An arginine in a loop of the target is the landmark of this site: the starting nanobody touches it from two loops and hydrogen bonds to its backbone. The target is a transposase IS30-like HTH domain-containing protein from Bacillota, possibly just one domain of it.

Target sequence: MGQKLRYLGPEDRATIERLHNDRAPVALIAEKIGVHPATIYRELRNGYTGAVDKYGFRVYSAKVAQITAERNFQKSRGKRQAAL

Starting nanobody: EVQLVESGGGVVQPGGSLRLSCAASGFTPGPDTRYWYRQAAGIERELIASISTSGTALYVKSVKGRFTISRDNSENTMYLQMNSLRAEDTGLYYCAKLRPGGGPDFDGDDEANFYWGQGTLVTVSS

Computed backbone of the complex, before any changes:
């Protein structure tokens, strides 16, 4: 099992954005990326801008997802450091 | 209003092939991704493949390499070529298309967000 299955990188997020814009199902996005579907659902939540496009679909941004993931990582790391 | 009609189902021996069609009528604006689902008796429908407007095809592991999804946009028709059929492929095969504003996200019930066909029965038996 490759290390890529544990972490999403910039290329993974670009792929998620493209496939989500094509309305690919989460189960198939997860299969393509090589992660569990729960990981894709979490990424979509982290990357939703809060906007809805003219066709009624929620807008996902790989940039927003990256910012959210970095914020959540720093929050988790700060909590761990305080406990130690 | 979008209507979807599947055809091409039938009875075939293990190792055989079938080609399903899904003719669509009507129009919705935006991305026009189409989906194949199947349902064996007594269980929930399962997604098996999708194809984007531009022809990008994705598959679940259990059918990858055996099934090929394709589309002809000039005829508003999607196809599923099924090869190397197995007994576990038996079931009712549905095509689907998202309603406007629908989507496969954490928002919930994906089936409520689709237009569905009536299904076509595939039986793989010896």

Nothing here is measured; the structures and all changes in binding are computed predictions. Numbering is sequential along each chain, not by an antibody scheme.

That arginine is Arg23. The binder's CDR1 lies along it and target Tyr55, CDR2 and the framework cover a helical surface around target Leu28, and CDR3 reaches target Arg58. Each variant adds one mutation to the template, the best design so far.

## Pro31Met

The first mutation is proline 31 to methionine in CDR1, where the proline rests against target Arg23 and Tyr55. In this variant, predicted recognition of the target is poorer. No reliable pose emerges, but the ring may help hold the loop in shape. Proline stays.

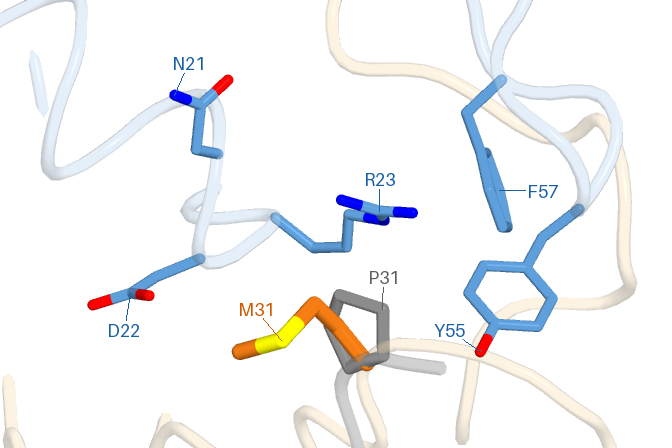
Proline 31 to methionine near target Arg23 and Tyr55, with the old side chain gray, the new one orange and target residues blue. Here and below, any dashes link polar atoms that lie close in one sampled model; the text counts only contacts that most of the models share.

## Phe114Asp

Phenylalanine 114 to aspartate changes a CDR3 residue with no lasting target contact. Computed binding is about steady, and the template is unchanged. Aspartate makes no stable contact either. Elsewhere, binder Pro31 trades target Arg23 for Phe57, binder Leu98 also meets Phe57, and binder Asp105 forms a salt bridge with target Arg58, apparently without net benefit.

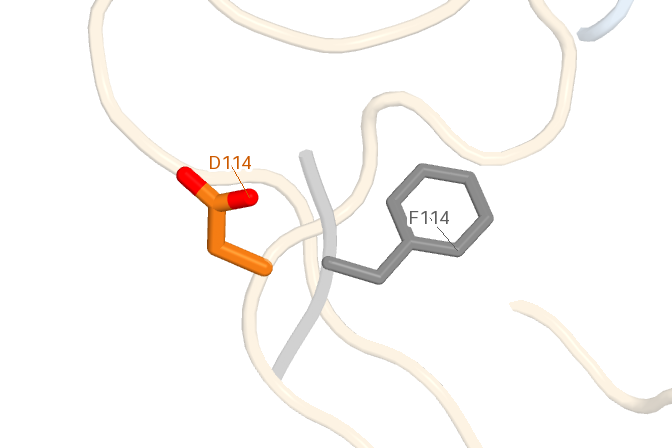
Phenylalanine 114 to aspartate, with no target residue close enough to draw.

## Pro31Ile

Proline 31 to isoleucine replaces the ring lying against target Arg23 and Tyr55 with a branched chain. Modelling suggests poorer binding, so proline remains. The pose is uncertain, but two hydrophobic substitutes falling short implies that proline's rigidity or compactness matters.

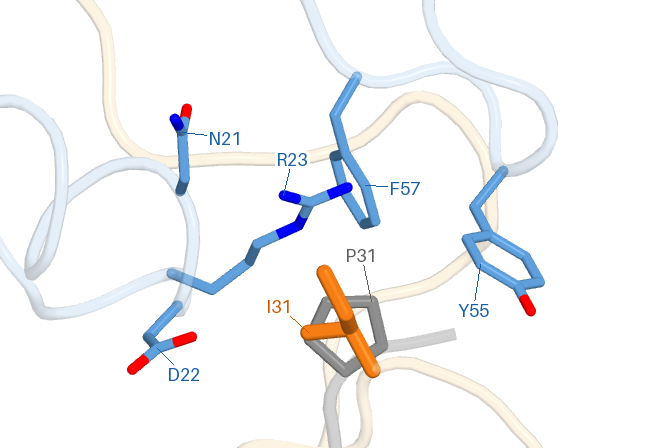
Proline 31 to isoleucine beside target Arg23, Tyr55 and Phe57.

## Leu58Asp

Leucine 58 to aspartate alters a CDR2 residue nestled among target Leu19, Leu28 and Lys32. The modelled interaction is far weaker than the template's, and leucine stays. The binder cannot be placed with confidence. Burying a carboxylate against two leucines probably costs more than the nearby lysine can repay.

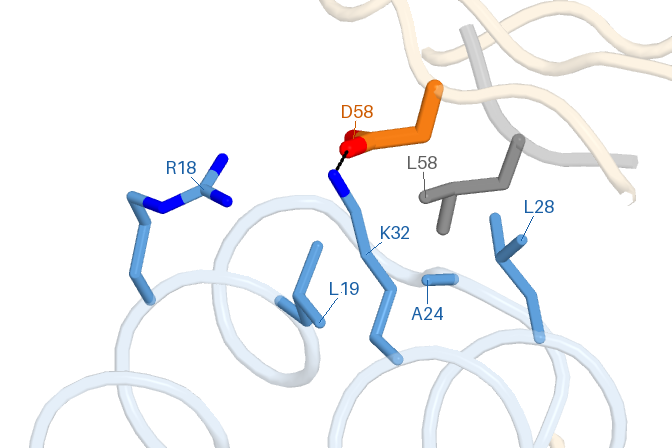
Leucine 58 to aspartate among target Leu19, Leu28 and Lys32.

## Thr33Glu

Threonine 33 to glutamate replaces a CDR1 residue that hydrogen bonds to the backbone of target Asp22. Binding is expected to go down sharply, so threonine is retained. No dependable pose results; plausibly, glutamate cannot donate that hydrogen bond and is repelled by the aspartate.

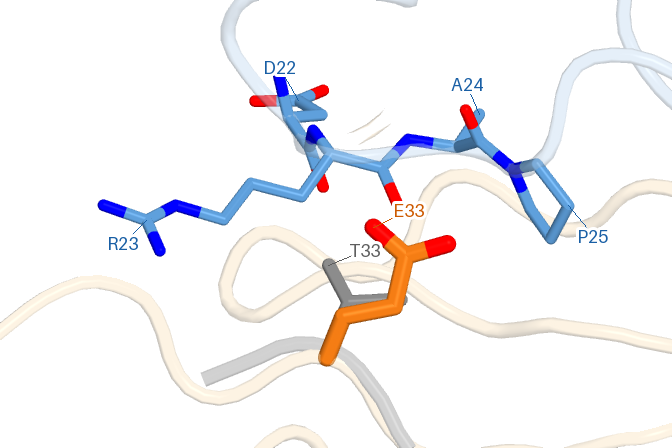
Threonine 33 to glutamate beside target Asp22 through Pro25.

## Asp105Glu

Aspartate 105 to glutamate lengthens a CDR3 side chain that grazes target Tyr41 and Tyr48. The binder is predicted to attach with about equal firmness. Glutamate settles against Tyr41, a gain perhaps offset by its greater flexibility. The template keeps aspartate.

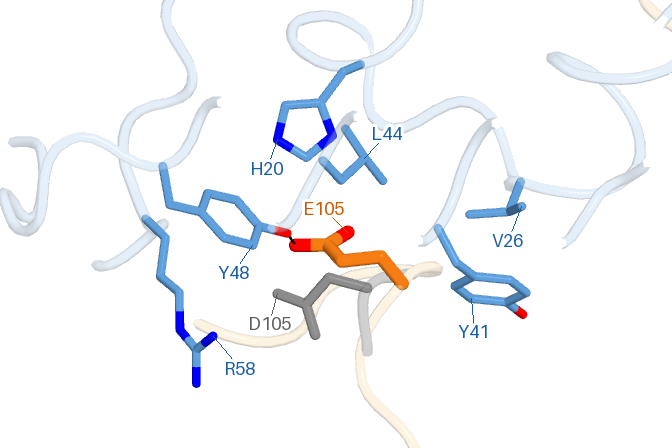
Aspartate 105 to glutamate near target Tyr41, Tyr48 and Arg58.

## Phe114Tyr

Phenylalanine 114 to tyrosine adds a hydroxyl to a binder ring that has no persistent target contact. Predicted recognition is better, and this variant becomes the template. Tyrosine has no persistent contact either, so the contacts do not explain the gain; an effect on CDR3 conformation is possible.

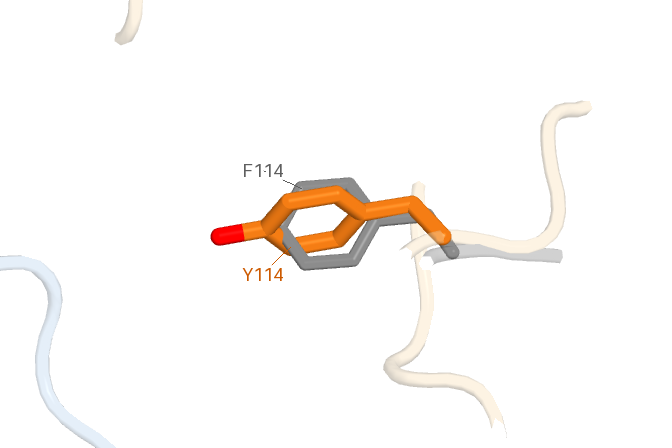
Phenylalanine 114 to tyrosine, with no target residue near enough to show.

## Asp105Glu with Tyr114

Aspartate 105 to glutamate is now made on the new template, where the aspartate brushes target Val26, Tyr41, Leu44 and Arg58. Computed binding is lower, and aspartate stays. Glutamate only skims Tyr41, Tyr48 and Arg58, while binder Phe106 loses target Leu44. The longer chain's effect seems to depend on how the surrounding loop sits.

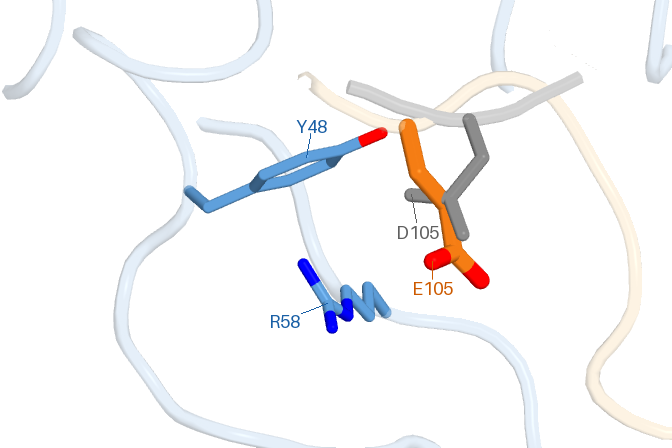
Aspartate 105 to glutamate near target Tyr48 and Arg58.

## Phe106Ile

Phenylalanine 106 to isoleucine replaces a CDR3 ring lying against target Leu44, Arg45, Tyr48 and Arg58. Modelling suggests better binding, and the mutation joins the template. Isoleucine keeps the first three partners and exchanges Arg58 for Tyr41, while binder Lys64 gains a salt bridge to target Glu31. A smaller hydrophobic group may let the whole binder seat better.

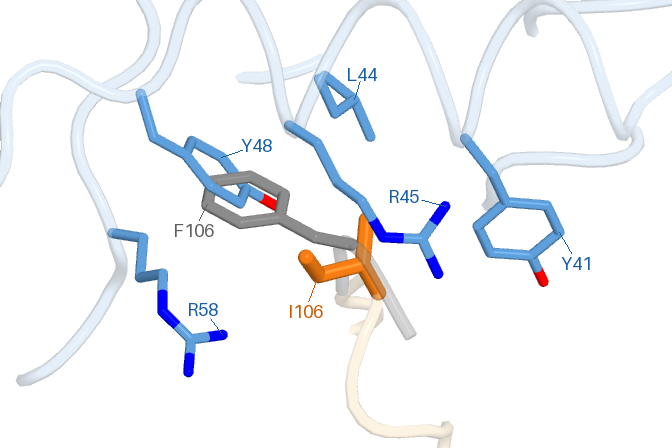
Phenylalanine 106 to isoleucine against target Tyr41, Leu44, Arg45 and Tyr48.

## Pro104Thr

Proline 104 to threonine changes a CDR3 residue touching target Arg23 and Pro25. The predicted interaction is far weaker than the template's, so proline remains. Threonine keeps only Pro25, and binder Lys64 loses its salt bridge. The ring likely supplies both packing and loop stiffness.

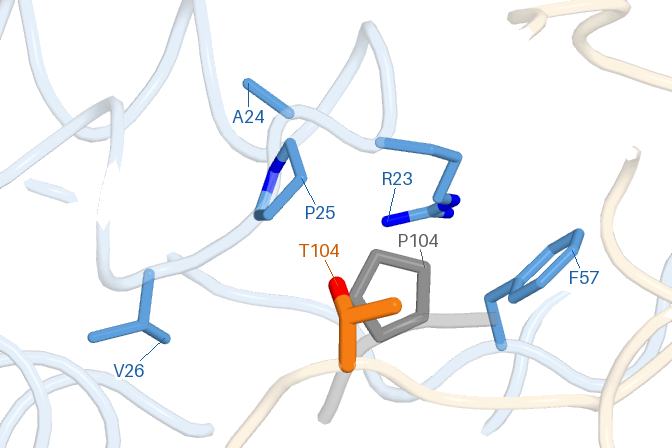
Proline 104 to threonine beside target Arg23 and Pro25.

## Leu58Asn

Leucine 58 to asparagine puts a neutral amide where the binder meets target Leu19, Leu28 and Lys32. Binding is expected to fall steeply, and leucine is kept. There is no trustworthy pose, but the parallel with aspartate suggests that losing the hydrophobic side chain is costly even without a charge.

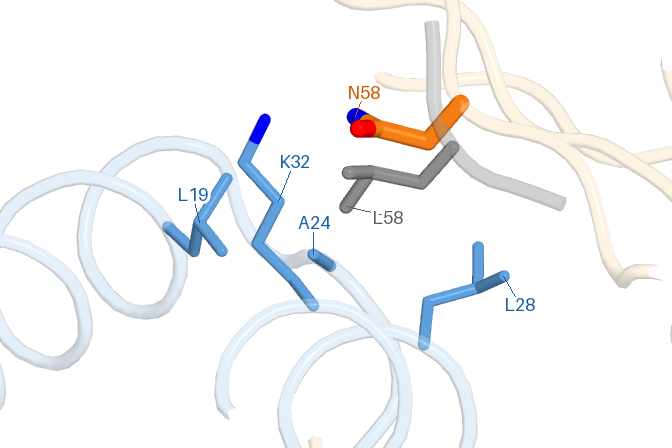
Leucine 58 to asparagine among target Leu19, Leu28 and Lys32.

## Asp107Glu

Aspartate 107 to glutamate extends the CDR3 side chain that forms a salt bridge with target Arg58. The binder is predicted to attach less firmly, so aspartate stays. Glutamate keeps the bridge and also lies against Arg58, but binder Lys64 loses target Glu31 and binder Pro104 loses target Arg23. The extra length may nudge the binder out of position.

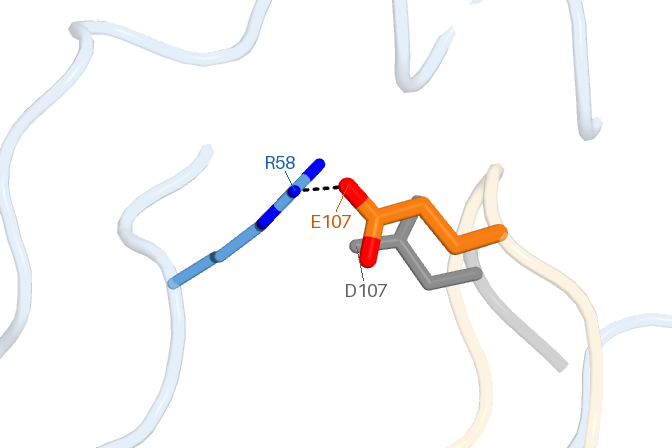
Aspartate 107 to glutamate beside target Arg58.

## Gly103Trp

Glycine 103 to tryptophan adds a large ring where CDR3 lightly touches target Phe57. Modelled recognition is poorer, and glycine remains. Tryptophan reaches target His20, Tyr48, Phe57 and Arg58, yet binder Asp107 loses its salt bridge and binder Pro104 leaves target Arg23. The bulk seems to displace more useful contacts than it makes.

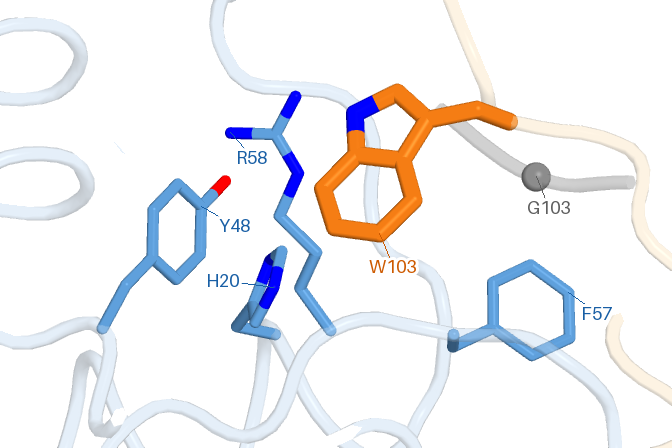
Glycine 103 to tryptophan near target His20, Tyr48, Phe57 and Arg58.

## Gly30Pro

Glycine 30 to proline changes a CDR1 residue that grazes target Tyr55. Computed binding is much lower, and the template keeps glycine. Proline grazes Tyr55 too, while binder Lys64 loses its salt bridge. Local contacts explain little; the loop may need backbone angles that proline cannot adopt.

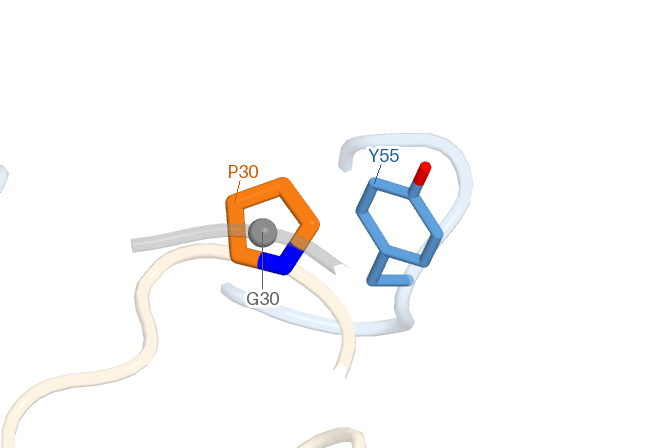
Glycine 30 to proline beside target Tyr55.

## Glu111Pro

Glutamate 111 to proline alters a CDR3 residue without a stable target contact. The calculation suggests better binding, and this variant becomes the template. Proline has no stable contact either, but binder Asp105 now rests on target Phe57. Restricting the backbone here may favor the loop's bound shape.

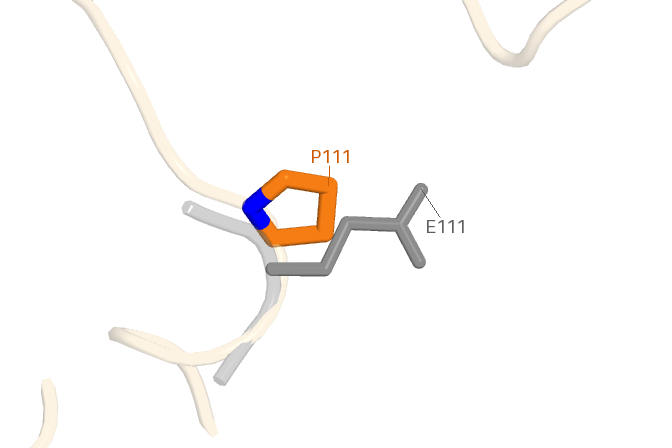
Glutamate 111 to proline, with no target residue within drawing range.

## Ile106Phe

Isoleucine 106 to phenylalanine restores the original ring where the binder now touches target Leu44, Arg45 and Arg58. The modelled interaction is weaker than the template's, so isoleucine stays. Phenylalanine adds target His20, Tyr48 and Tyr60 and a backbone hydrogen bond to Arg45, which also pairs with binder Asp107. However, binder Lys64 loses target Glu31. That bridge came and went with isoleucine, suggesting that overall seating outweighs extra local contact.

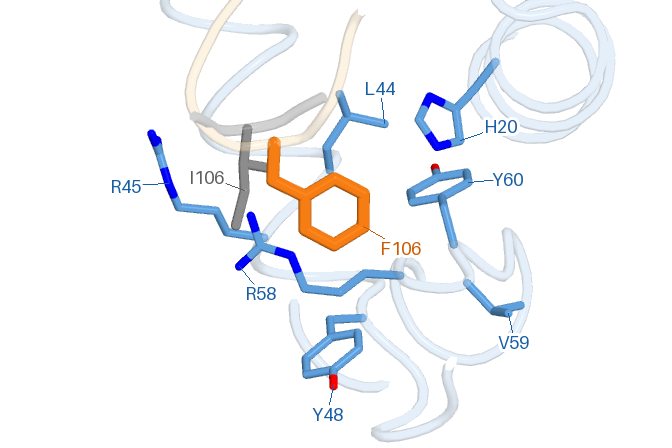
Isoleucine 106 to phenylalanine among target His20, Leu44, Arg45, Tyr48, Arg58 and Tyr60.

## Tyr35Trp

Tyrosine 35 to tryptophan replaces a CDR1 residue that hydrogen bonds to the backbone of target Arg23 and leans on Pro25. Binding is expected to go down, and tyrosine is retained. Tryptophan keeps Pro25 but loses the hydrogen bond, probably for want of the hydroxyl. Binder Lys64 and Asp105 also lose target Glu31 and Phe57, respectively.

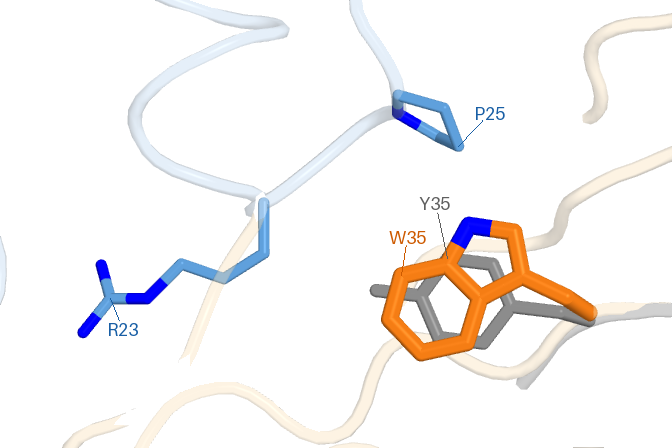
Tyrosine 35 to tryptophan beside target Arg23 and Pro25.

## Gly30Asp

Glycine 30 to aspartate adds a charge where the binder skims target Tyr55. The binder is predicted to attach far less firmly, so glycine stays. Aspartate still skims Tyr55, binder Gly101 gains a backbone hydrogen bond with it, and binder Asp105 leaves target Phe57. These shifts hardly explain the drop; together with the proline result, it points to a need for glycine's backbone freedom.

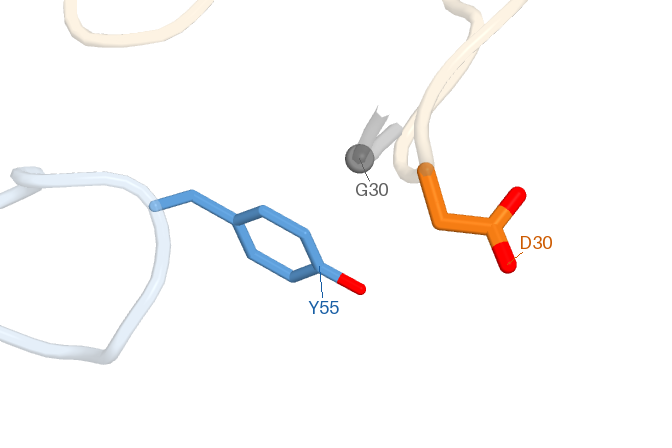
Glycine 30 to aspartate beside target Tyr55.

## Leu58Asp on the current template

Leucine 58 to aspartate is repeated, with the binder's leucine still against target Leu19, Leu28 and Lys32. Computed binding is again much lower, with no reliable pose, and leucine remains. The CDR3 changes apparently cannot compensate for a charge on this hydrophobic patch.

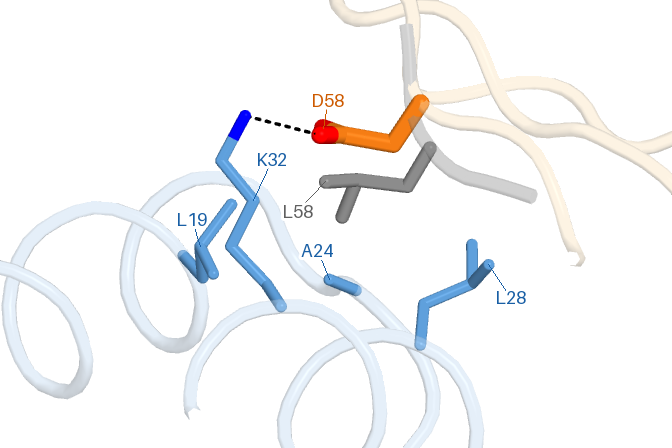
Leucine 58 to aspartate near target Leu19, Leu28 and Lys32.

## The resulting design

The best design carries phenylalanine 106 to isoleucine, glutamate 111 to proline and phenylalanine 114 to tyrosine. Its predicted binding is far better than the starting nanobody's, with moderate confidence in the modelled interface.

Final sequence: EVQLVESGGGVVQPGGSLRLSCAASGFTPGPDTRYWYRQAAGIERELIASISTSGTALYVKSVKGRFTISRDNSENTMYLQMNSLRAEDTGLYYCAKLRPGGGPDIDGDDPANYYWGQGTLVTVSS

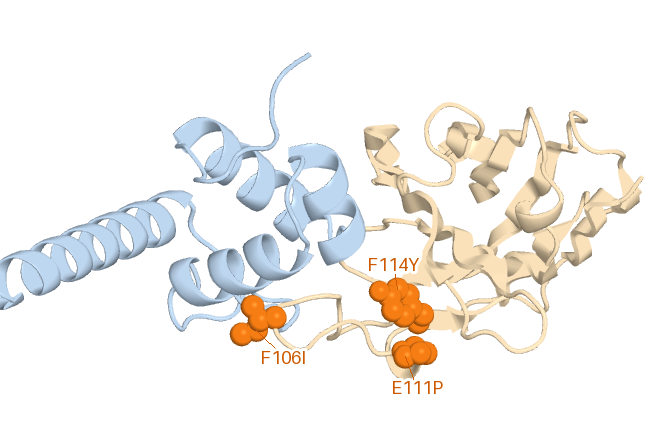
The final complex, with the target pale blue, the binder pale orange and side chains that differ from the start as orange spheres.

## What the target wants

The predictions favor a hydrophobic leucine at binder position 58, against target Leu19 and Leu28, and the hydroxyl-bearing Thr33 and Tyr35 for the target backbone at Asp22 and Arg23. In CDR3 they prefer compact isoleucine at 106, against target Leu44 and Arg45, and short acids at 105 and 107 for target Arg58. A salt bridge from binder Lys64 to target Glu31 often accompanies the better outcomes.

Loop shape appears to matter too: the models favor binder Gly30 and prolines at 31, 104 and 111. They also favor Tyr114, although neither it nor Pro111 steadily touches the target.

They argue against polar replacements at binder position 58, glutamate at 33, longer acids at 105 and 107, and replacing Gly30, Pro31 or Pro104. Larger rings at 35, 103 and 106 are also disfavored, even at 103 and 106, where they touch more of the target.